# Nanobody substitutions against baseplate assembly protein W

The target is baseplate assembly protein W from Gammaproteobacteria.

Target sequence: MKTGTNRDTGAAIGGIPYLRQRLYDVINTPLGSLVGRRDFGSRFYELVDRNVDARFHMEAYIRLSDAINNPANGLEDFRLSEMVVEREGPAHFSITIIGSTAEGETVEMDGIIYG

Starting nanobody, numbered sequentially along the chain: EVQLLESGGGEVQPGGSLRLSCAASGFTISTSYLSWYRQAPGKQREWVSVITKSGNTLYAESVKGRFTISRDNAKNTLYLQMSSLRAEDTAVYYCVRRVRDYSGGGVGFFDYWGQGTLVTVKP

Computed backbone of the complex, before any changes:
């Protein structure tokens, strides 16, 4: 079970809320964009200009899976099962993620926004 | 005020079917993330199914192929059609609406839960 600091309040955060925060940050951080942490983030930004179709969903899954398996992102406590990406605007996506924790609990995380 | 009211639970034989309903008020279901959860006696609550704003549906592996989530926007009602019921499906079923909590920097959520409806699958 991982714990950390709520980005906005400074309070302790753990469990599923902390997992949501970490996933949000990874999805929204272009890989290579952070000085000193160039291996942190994802390639989700590459999908912005594409049509949302079956290929898009496959490529979104691949990019999220790669990000989860990247040790620099600190998401080893989560395994991806399924995802759905829905366009919310020209450069905004809503992401629903289904997976499991290291303890075996199935978790559903909807409303994760890229953009 | 947001309200979620489940109905349709009851006793059923193994292999039987039930349709659960969740009447919503205080919000529009067609623009919401809506889920079914269940809790068997002595167990942790368990995610069952979700329908997204665009109408995409996802299911827990244990119910895939047997349960169908749907909604009727005109009636503002969420449904769970359950088929091929098994003893392990016995639980209180809850309708859940997840809302983004903008007060915490936009990454948090809070849930609205219904009161639940009991499904009992008898041997």
């Amino acid at each position: 079970m991982k714990t950390g600091t709520n980005r906005d309040t400074g309070a302790a955060i753990g469990g599923i809320p902390y997992l949501r925060q970490r996933l949000y940050d990874v999805i929204n951080t272009p890989l290579g964009s952070l000085v000193g942490r160039r291996d942190f983030g994802s390639r989700f930004y590459e999908l912005v200009d594409r049509n949302v179709d079956a290929r898009f969903h496959m490529e979104a899954y691949i990019r999220l899976s790669d990000a989860i398996n990247n040790p620099a992102n600190g998401l080893e406590d989560f395994r991806l099962s399924e995802m759905v990406v829905e366009r919310e605007g020209p450069a905004h996506f809503s992401i629903t993620i289904i997976g499991s924790t290291a303890e075996g609990e199935t978790v559903e995380m909807d409303g994760i926004i890229y953009g | 005020e947001v309200q979620l009211l489940e109905s349709g639970g009851g006793e059923v034989q193994p292999g039987g079917s039930l349709r659960l309903s969740c009447a919503a008020s205080g919000f529009t279901i067609s623009t919401s993330y809506l889920s079914w959860y269940r809790q068997a006696p002595g167990k942790q609550r368990e995610w069952v199914s979700v329908i997204t704003k665009s109408g995409n549906t996802l299911y827990a592996e244990s119910v895939k192929g047997r349960f169908t989530i749907s909604r009727d926007n005109a009636k503002n009602t969420l449904y769970l059609q359950m088929s091929s019921l098994r003893a392990e499906d016995t639980a209180v079923y809850y309708c859940v609406r997840r809302v983004r909590d903008y007060s915490g920097g936009g990454v948090g959520f809070f849930d609205y839960w219904g009161q639940g409806t009991l499904v009992t699958v008898k041997p």

All structures and outcomes here are computed rather than measured, with each effect judged by comparing predicted interfaces.

## 1. Y33D+G55Y

In the binder, CDR1 Tyr33 hydrogen-bonds to target Ser94 and rests against target Asp110 and Gly111, while CDR2 Gly55 grazes target Glu86. The pair is predicted to be harmful. No reliable pose emerges, but Asp33 would plausibly be repelled by this acidic surface.

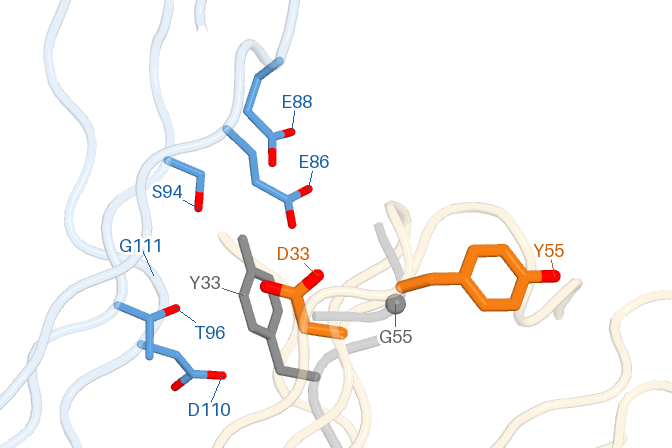
Y33D+G55Y near target Glu86, Ser94 and Asp110, with old side chains gray, new ones orange and target residues blue. Here and below, any dashes link polar atoms that lie close in one sampled model; the text counts only contacts that most of the models share.

## 2. V50P+R98E

Binder Val50 in CDR2 touches target Glu108. Binder Arg98 in CDR3 forms salt bridges with target Glu108 and Asp110, bonds to the former's backbone and sits near target Arg20. This variant is far inferior by the score and cannot be placed confidently. Charge reversal probably turns the bridges into repulsion, and proline may distort the backbone.

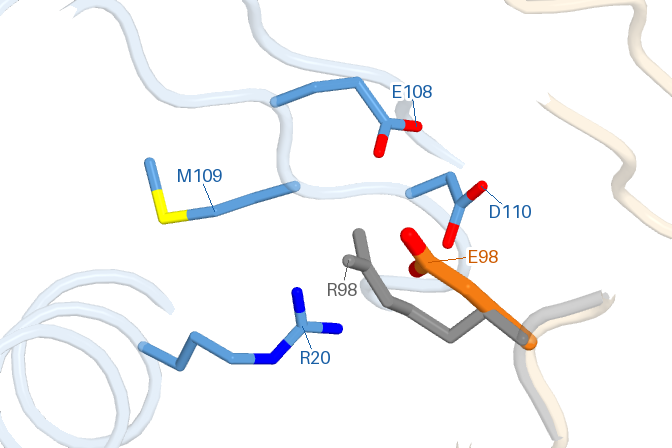
R98E overlaid on the earlier pose, beside target Arg20, Glu108 and Asp110.

## 3. V50R+R98K

The same binder residues, both contacting target Glu108, become arginine and lysine. Weaker binding is predicted, with an uncertain pose. Positive charge alone seems insufficient: lysine lacks arginine's broad hydrogen-bonding group, and Arg50 may crowd the site.

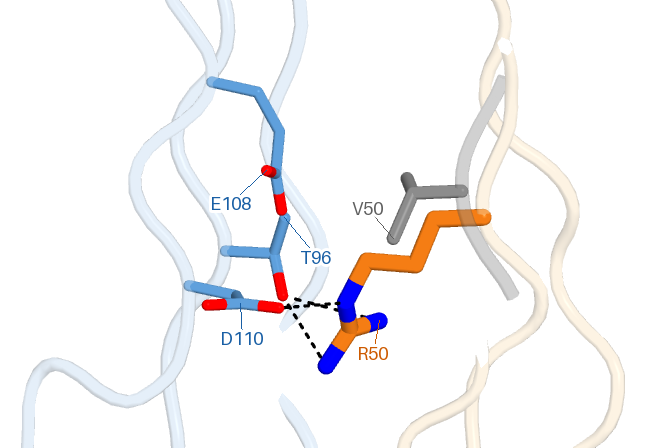
V50R beside target Thr96, Glu108 and Asp110.

## 4. G104F+G105L

Both CDR3 glycines lightly brush target Asp8. Replacing them is predicted to be harmful and leaves no dependable pose. Two bulky hydrophobic groups may restrict the loop or suit its polar surroundings poorly.

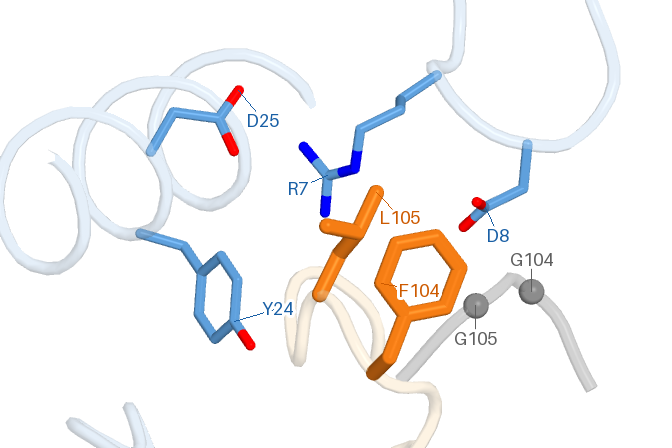
G104F+G105L overlaid on the earlier pose, near target Arg7, Asp8 and Tyr24.

## 5. S54G+G105S

Binder Ser54 in CDR2 hydrogen-bonds to target Glu86, and binder Gly105 skims target Asp8. Superior by the score, this variant becomes the current lead.

Gly54 bonds to target Glu86 through its backbone, although binder Thr52 loses its packing there. Ser105 hydrogen-bonds to target Arg7 and Asp8, and its backbone to target Asp8 and Tyr24. This may anchor CDR3, but either substitution could supply the gain.

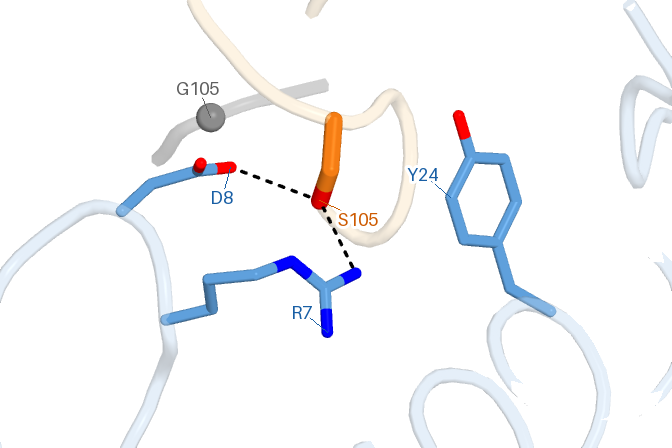
G105S beside target Arg7, Asp8 and Tyr24.

## 6. T52I+R100N

Binder Thr52 hydrogen-bonds to target Glu86. CDR3 Arg100 bonds to the backbone of target Gly111 and lies against target Ile113. Predicted binding is much weaker, and the pose is unresolved. Isoleucine has no hydroxyl and asparagine lacks arginine's reach, so both attachments may fail.

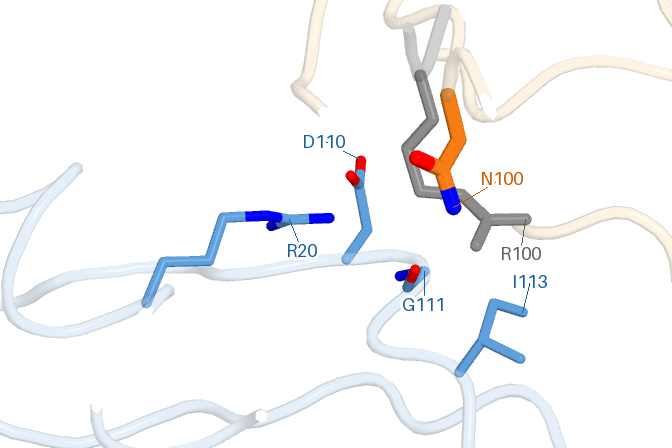
R100N overlaid on the earlier pose, near target Gly111 and Ile113.

## 7. Y59R+G104E

Binder Tyr59 in CDR2 and Gly104 make only glancing contact with target Glu82 and Asp8, respectively. The pair is predicted to be harmless but brings no gain and is not kept.

The Glu104 backbone bonds to target Arg7, and binder Ser103 to target Asp8. Losses may offset this: binder Lys64 gives up its salt bridge to target Glu82, and Ser105 its bond to target Arg7.

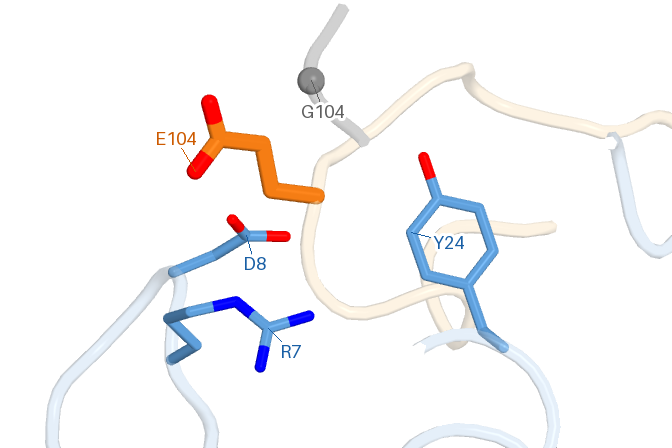
G104E near target Arg7 and Asp8, with the old binder overlaid on the new pose.

## 8. N56E+L58Y

In CDR2, Asn56 hydrogen-bonds to target Glu86 and touches target Val84, while Leu58 covers target Val84 and Ile98. The variant is far inferior by the score, with no trustworthy pose. Glu56 probably repels its acidic neighbor, and tyrosine may overfill the hydrophobic patch.

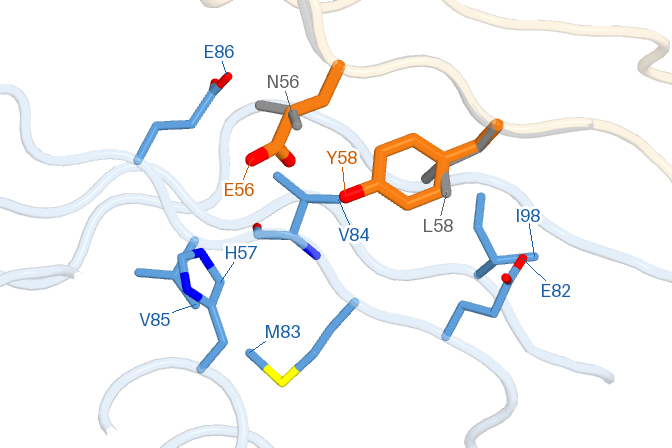
N56E+L58Y overlaid on the earlier pose, near target Val84, Glu86 and Ile98.

## 9. S105K+F109R

Binder Ser105 bonds to target Arg7, Asp8 and Tyr24, and CDR3 Phe109 leans on target Arg20. Predicted binding is essentially unchanged, so the current lead stays.

Lys105 lies against target Arg7 and Tyr24, while binder Val107 loses contact with that tyrosine. Arg109 gains a salt bridge to target Asp110 but approaches positively charged target Arg20, so the effects may cancel.

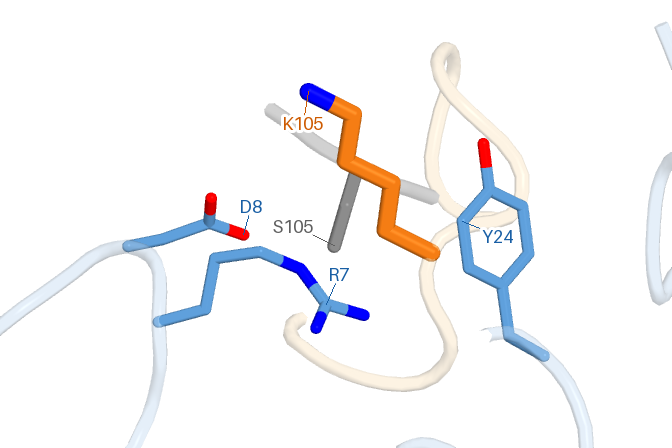
S105K beside target Arg7, Asp8 and Tyr24.

## 10. T52R+S105M

Binder Thr52 bonds to target Glu86, and binder Ser105 to target Arg7, Asp8 and Tyr24. Replacing both is predicted to be very harmful, and no pose is convincing. Since position 105 accepted a long lysine, crowding by Arg52 seems the likelier cause, despite its complementary charge.

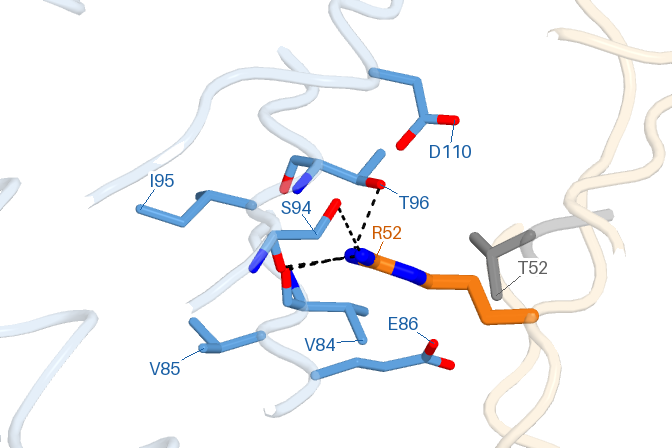
T52R near target Glu86, Ser94 and Thr96.

## 11. G55N+S105Y

Binder Gly55 hardly reaches target Glu86, whereas binder Ser105 bonds to target Arg7, Asp8 and Tyr24. The variant is about level by the score and is set aside.

Asn55 remains peripheral, Tyr105 rests on target Arg7, and binder Tyr33 gains a hydrogen bond to target Glu86. Serine's bonds at position 105 again appear replaceable.

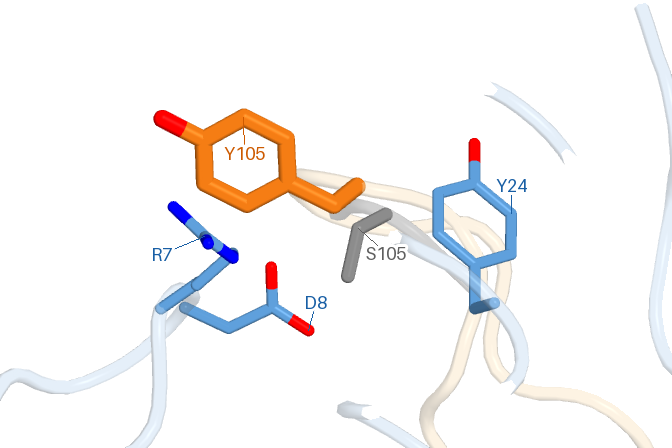
S105Y beside target Arg7, Asp8 and Tyr24.

## 12. Y33R+K53N

Binder Tyr33 contacts target Ser94, Asp110 and Gly111, while CDR2 Lys53 grazes target Glu86 and Glu88. This variant is predicted to bind more weakly.

Arg33 nevertheless forms salt bridges with target Glu108 and Asp110 and bonds to target Thr96. Asn53 only brushes target Glu86, and binder Ser105 loses its bond to target Arg7. These contacts do not clearly explain the decline.

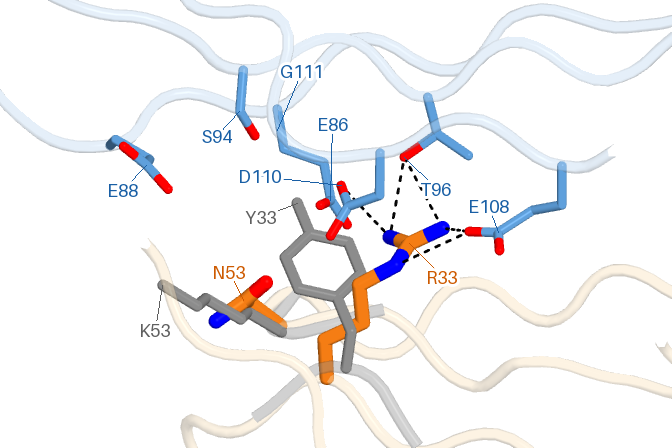
Y33R+K53N near target Glu86, Thr96, Glu108 and Asp110.

## 13. G54S+V107P

Binder Gly54 bonds through its backbone to target Glu86, and CDR3 Val107 nestles against target Gln21 and Tyr24 on a helix. The result is inferior by the score.

Ser54 still bonds to target Glu86, but Pro107 finds no stable partner, and binder Ser105 loses its bond to target Arg7 and its backbone bonds. Proline may bend the loop away, though restoring Ser54 could also contribute.

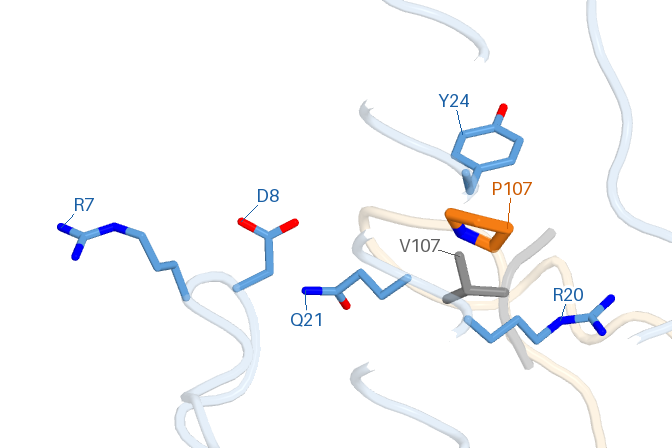
V107P near target Gln21 and Tyr24.

## 14. Y33S+F109M

Binder Tyr33 meets target Ser94, Asp110 and Gly111, and binder Phe109 meets target Arg20. Tighter binding is predicted, making this the current lead.

Ser33 touches target Asp110, and Met109 keeps the contact with target Arg20. Binder Ser35 gains a hydrogen bond to target Glu108, while Ser105 retains only its side-chain bond to target Asp8. A smaller residue 33 may let CDR1 settle closer, although flexible methionine could also help.

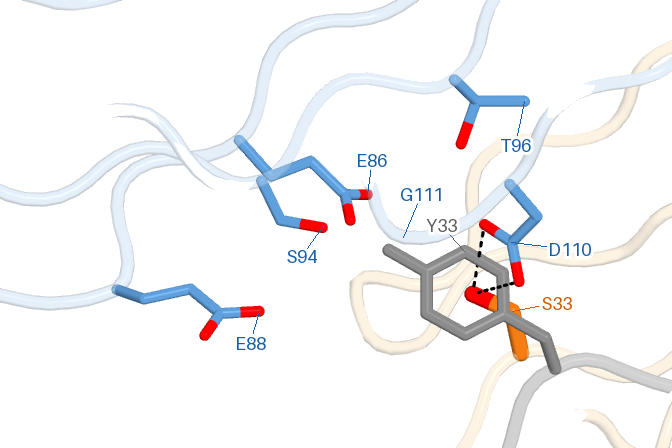
Y33S near target Ser94, Asp110 and Gly111.

## 15. L58Y+S103D

Binder Leu58 sits against target Glu82, Val84 and Ile98, and CDR3 Ser103 skims target Asp8. The substitutions are predicted to be very harmful, leaving the pose in doubt. Tyrosine may again be too bulky, and Asp103 could repel the target's aspartate.

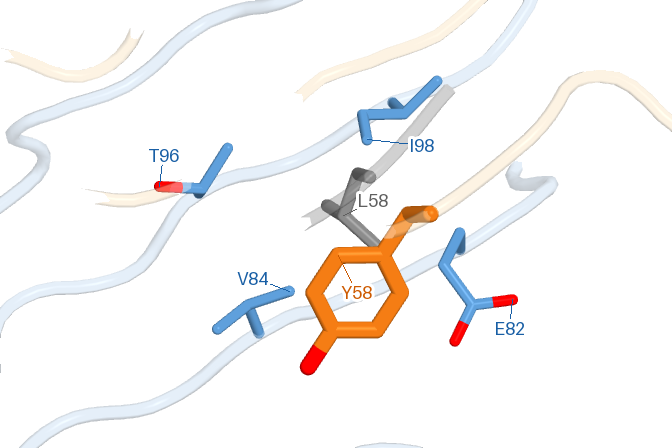
L58Y beside target Glu82, Val84 and Ile98.

## 16. R98E+G106R

In CDR3, Arg98 forms a salt bridge with target Glu108, while Gly106 has no consistent partner. Much weaker binding is predicted.

The nanobody shifts, placing Glu98 against target Met58 and Ile62, and Arg106 near like-charged target Arg50. Binder Ser35 and Tyr37 lose their bonds to target Glu108, as does Ser105 to target Asp8. Repulsion between Glu98 and target Glu108 plausibly drives the move.

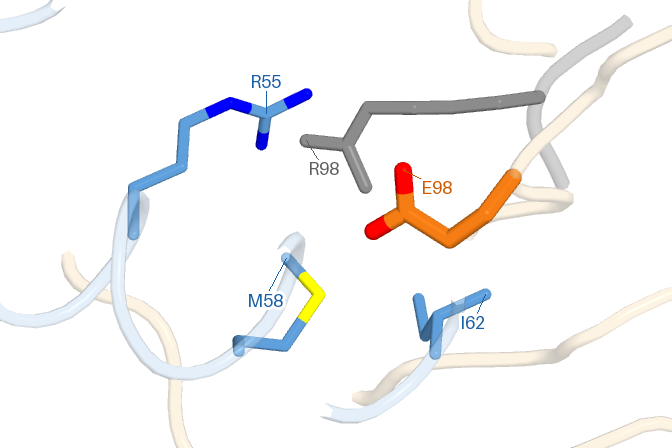
R98E near target Met58 and Ile62, with the old binder overlaid on the new pose.

## 17. Y59F+G108N

Binder Tyr59 grazes target Glu82, and CDR3 Gly108 makes no lasting contact. The pair is predicted to be helpful and joins the current lead.

Phe59 remains marginal, while Asn108 hydrogen-bonds to target Asn6. The added amide contact is a plausible reason, though neither substitution is tested alone.

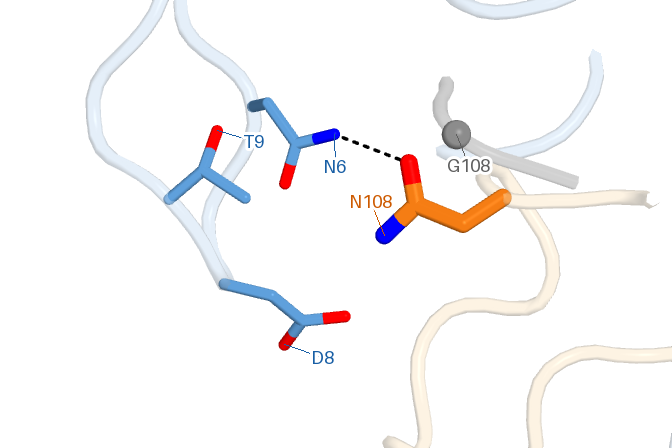
G108N beside target Asn6, Asp8 and Thr9.

## 18. L58Y+R98N

Binder Leu58 covers target Glu82, Val84 and Ile98, and binder Arg98 pairs with target Glu108. By the score, the variant is far inferior. Its pose is unreliable, but neutral asparagine cannot preserve the salt bridge, and tyrosine probably disturbs the packing.

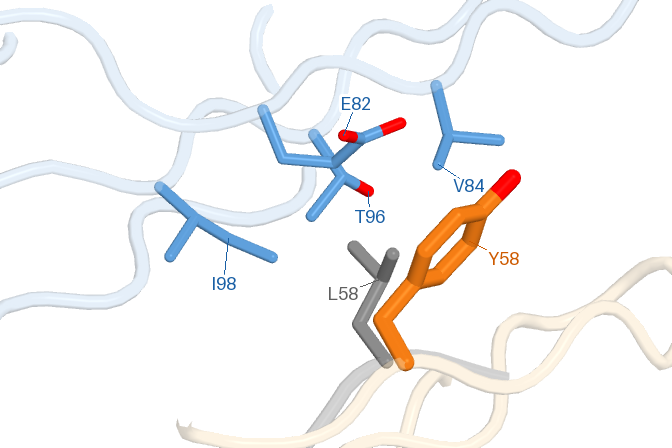
L58Y near target Val84, Thr96 and Ile98.

## What the target wants from a binder

The best design is variant 17, carrying Y33S+S54G+Y59F+G105S+G108N+F109M. It is far superior to the start by the score, and its interface is predicted with confidence.

Final sequence: EVQLLESGGGEVQPGGSLRLSCAASGFTISTSSLSWYRQAPGKQREWVSVITKGGNTLFAESVKGRFTISRDNAKNTLYLQMSSLRAEDTAVYYCVRRVRDYSGSGVNMFDYWGQGTLVTVKP

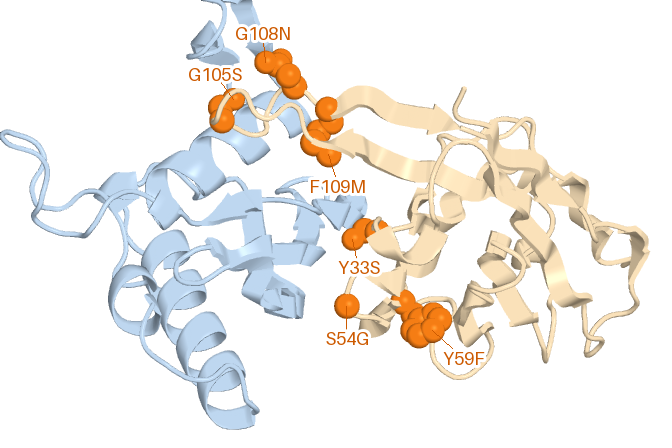
The final complex, with the target pale blue, the binder pale orange and side chains that differ from the start as orange spheres.

The predictions favor well-fitted polar partners for the target's acidic strands. Binder Arg98, Ser35 and Tyr37 engage target Glu108, while binder Thr52, Asn56 and the Gly54 backbone bond to target Glu86. Binder Lys53 and Arg100 form salt bridges with target Glu88, and binder Lys64 with target Glu82. Hydrophobic binder Trp47 and Leu58 cover the patch around target Ile98.

Small residues are favored at binder positions 33 and 54. In CDR3, polar Ser105 and Asn108 reach target Asp8 and Asn6, while nonpolar Val107 and Met109 lie along the target helix. Binder positions 59 and 105 accept several kinds of side chain.

The predictions argue against replacing binder Arg98 or Thr52, and against tyrosine at 58, an acid at 56, a charge at 33 or proline at 107. Because every substitution came paired with another, these individual preferences remain inferences.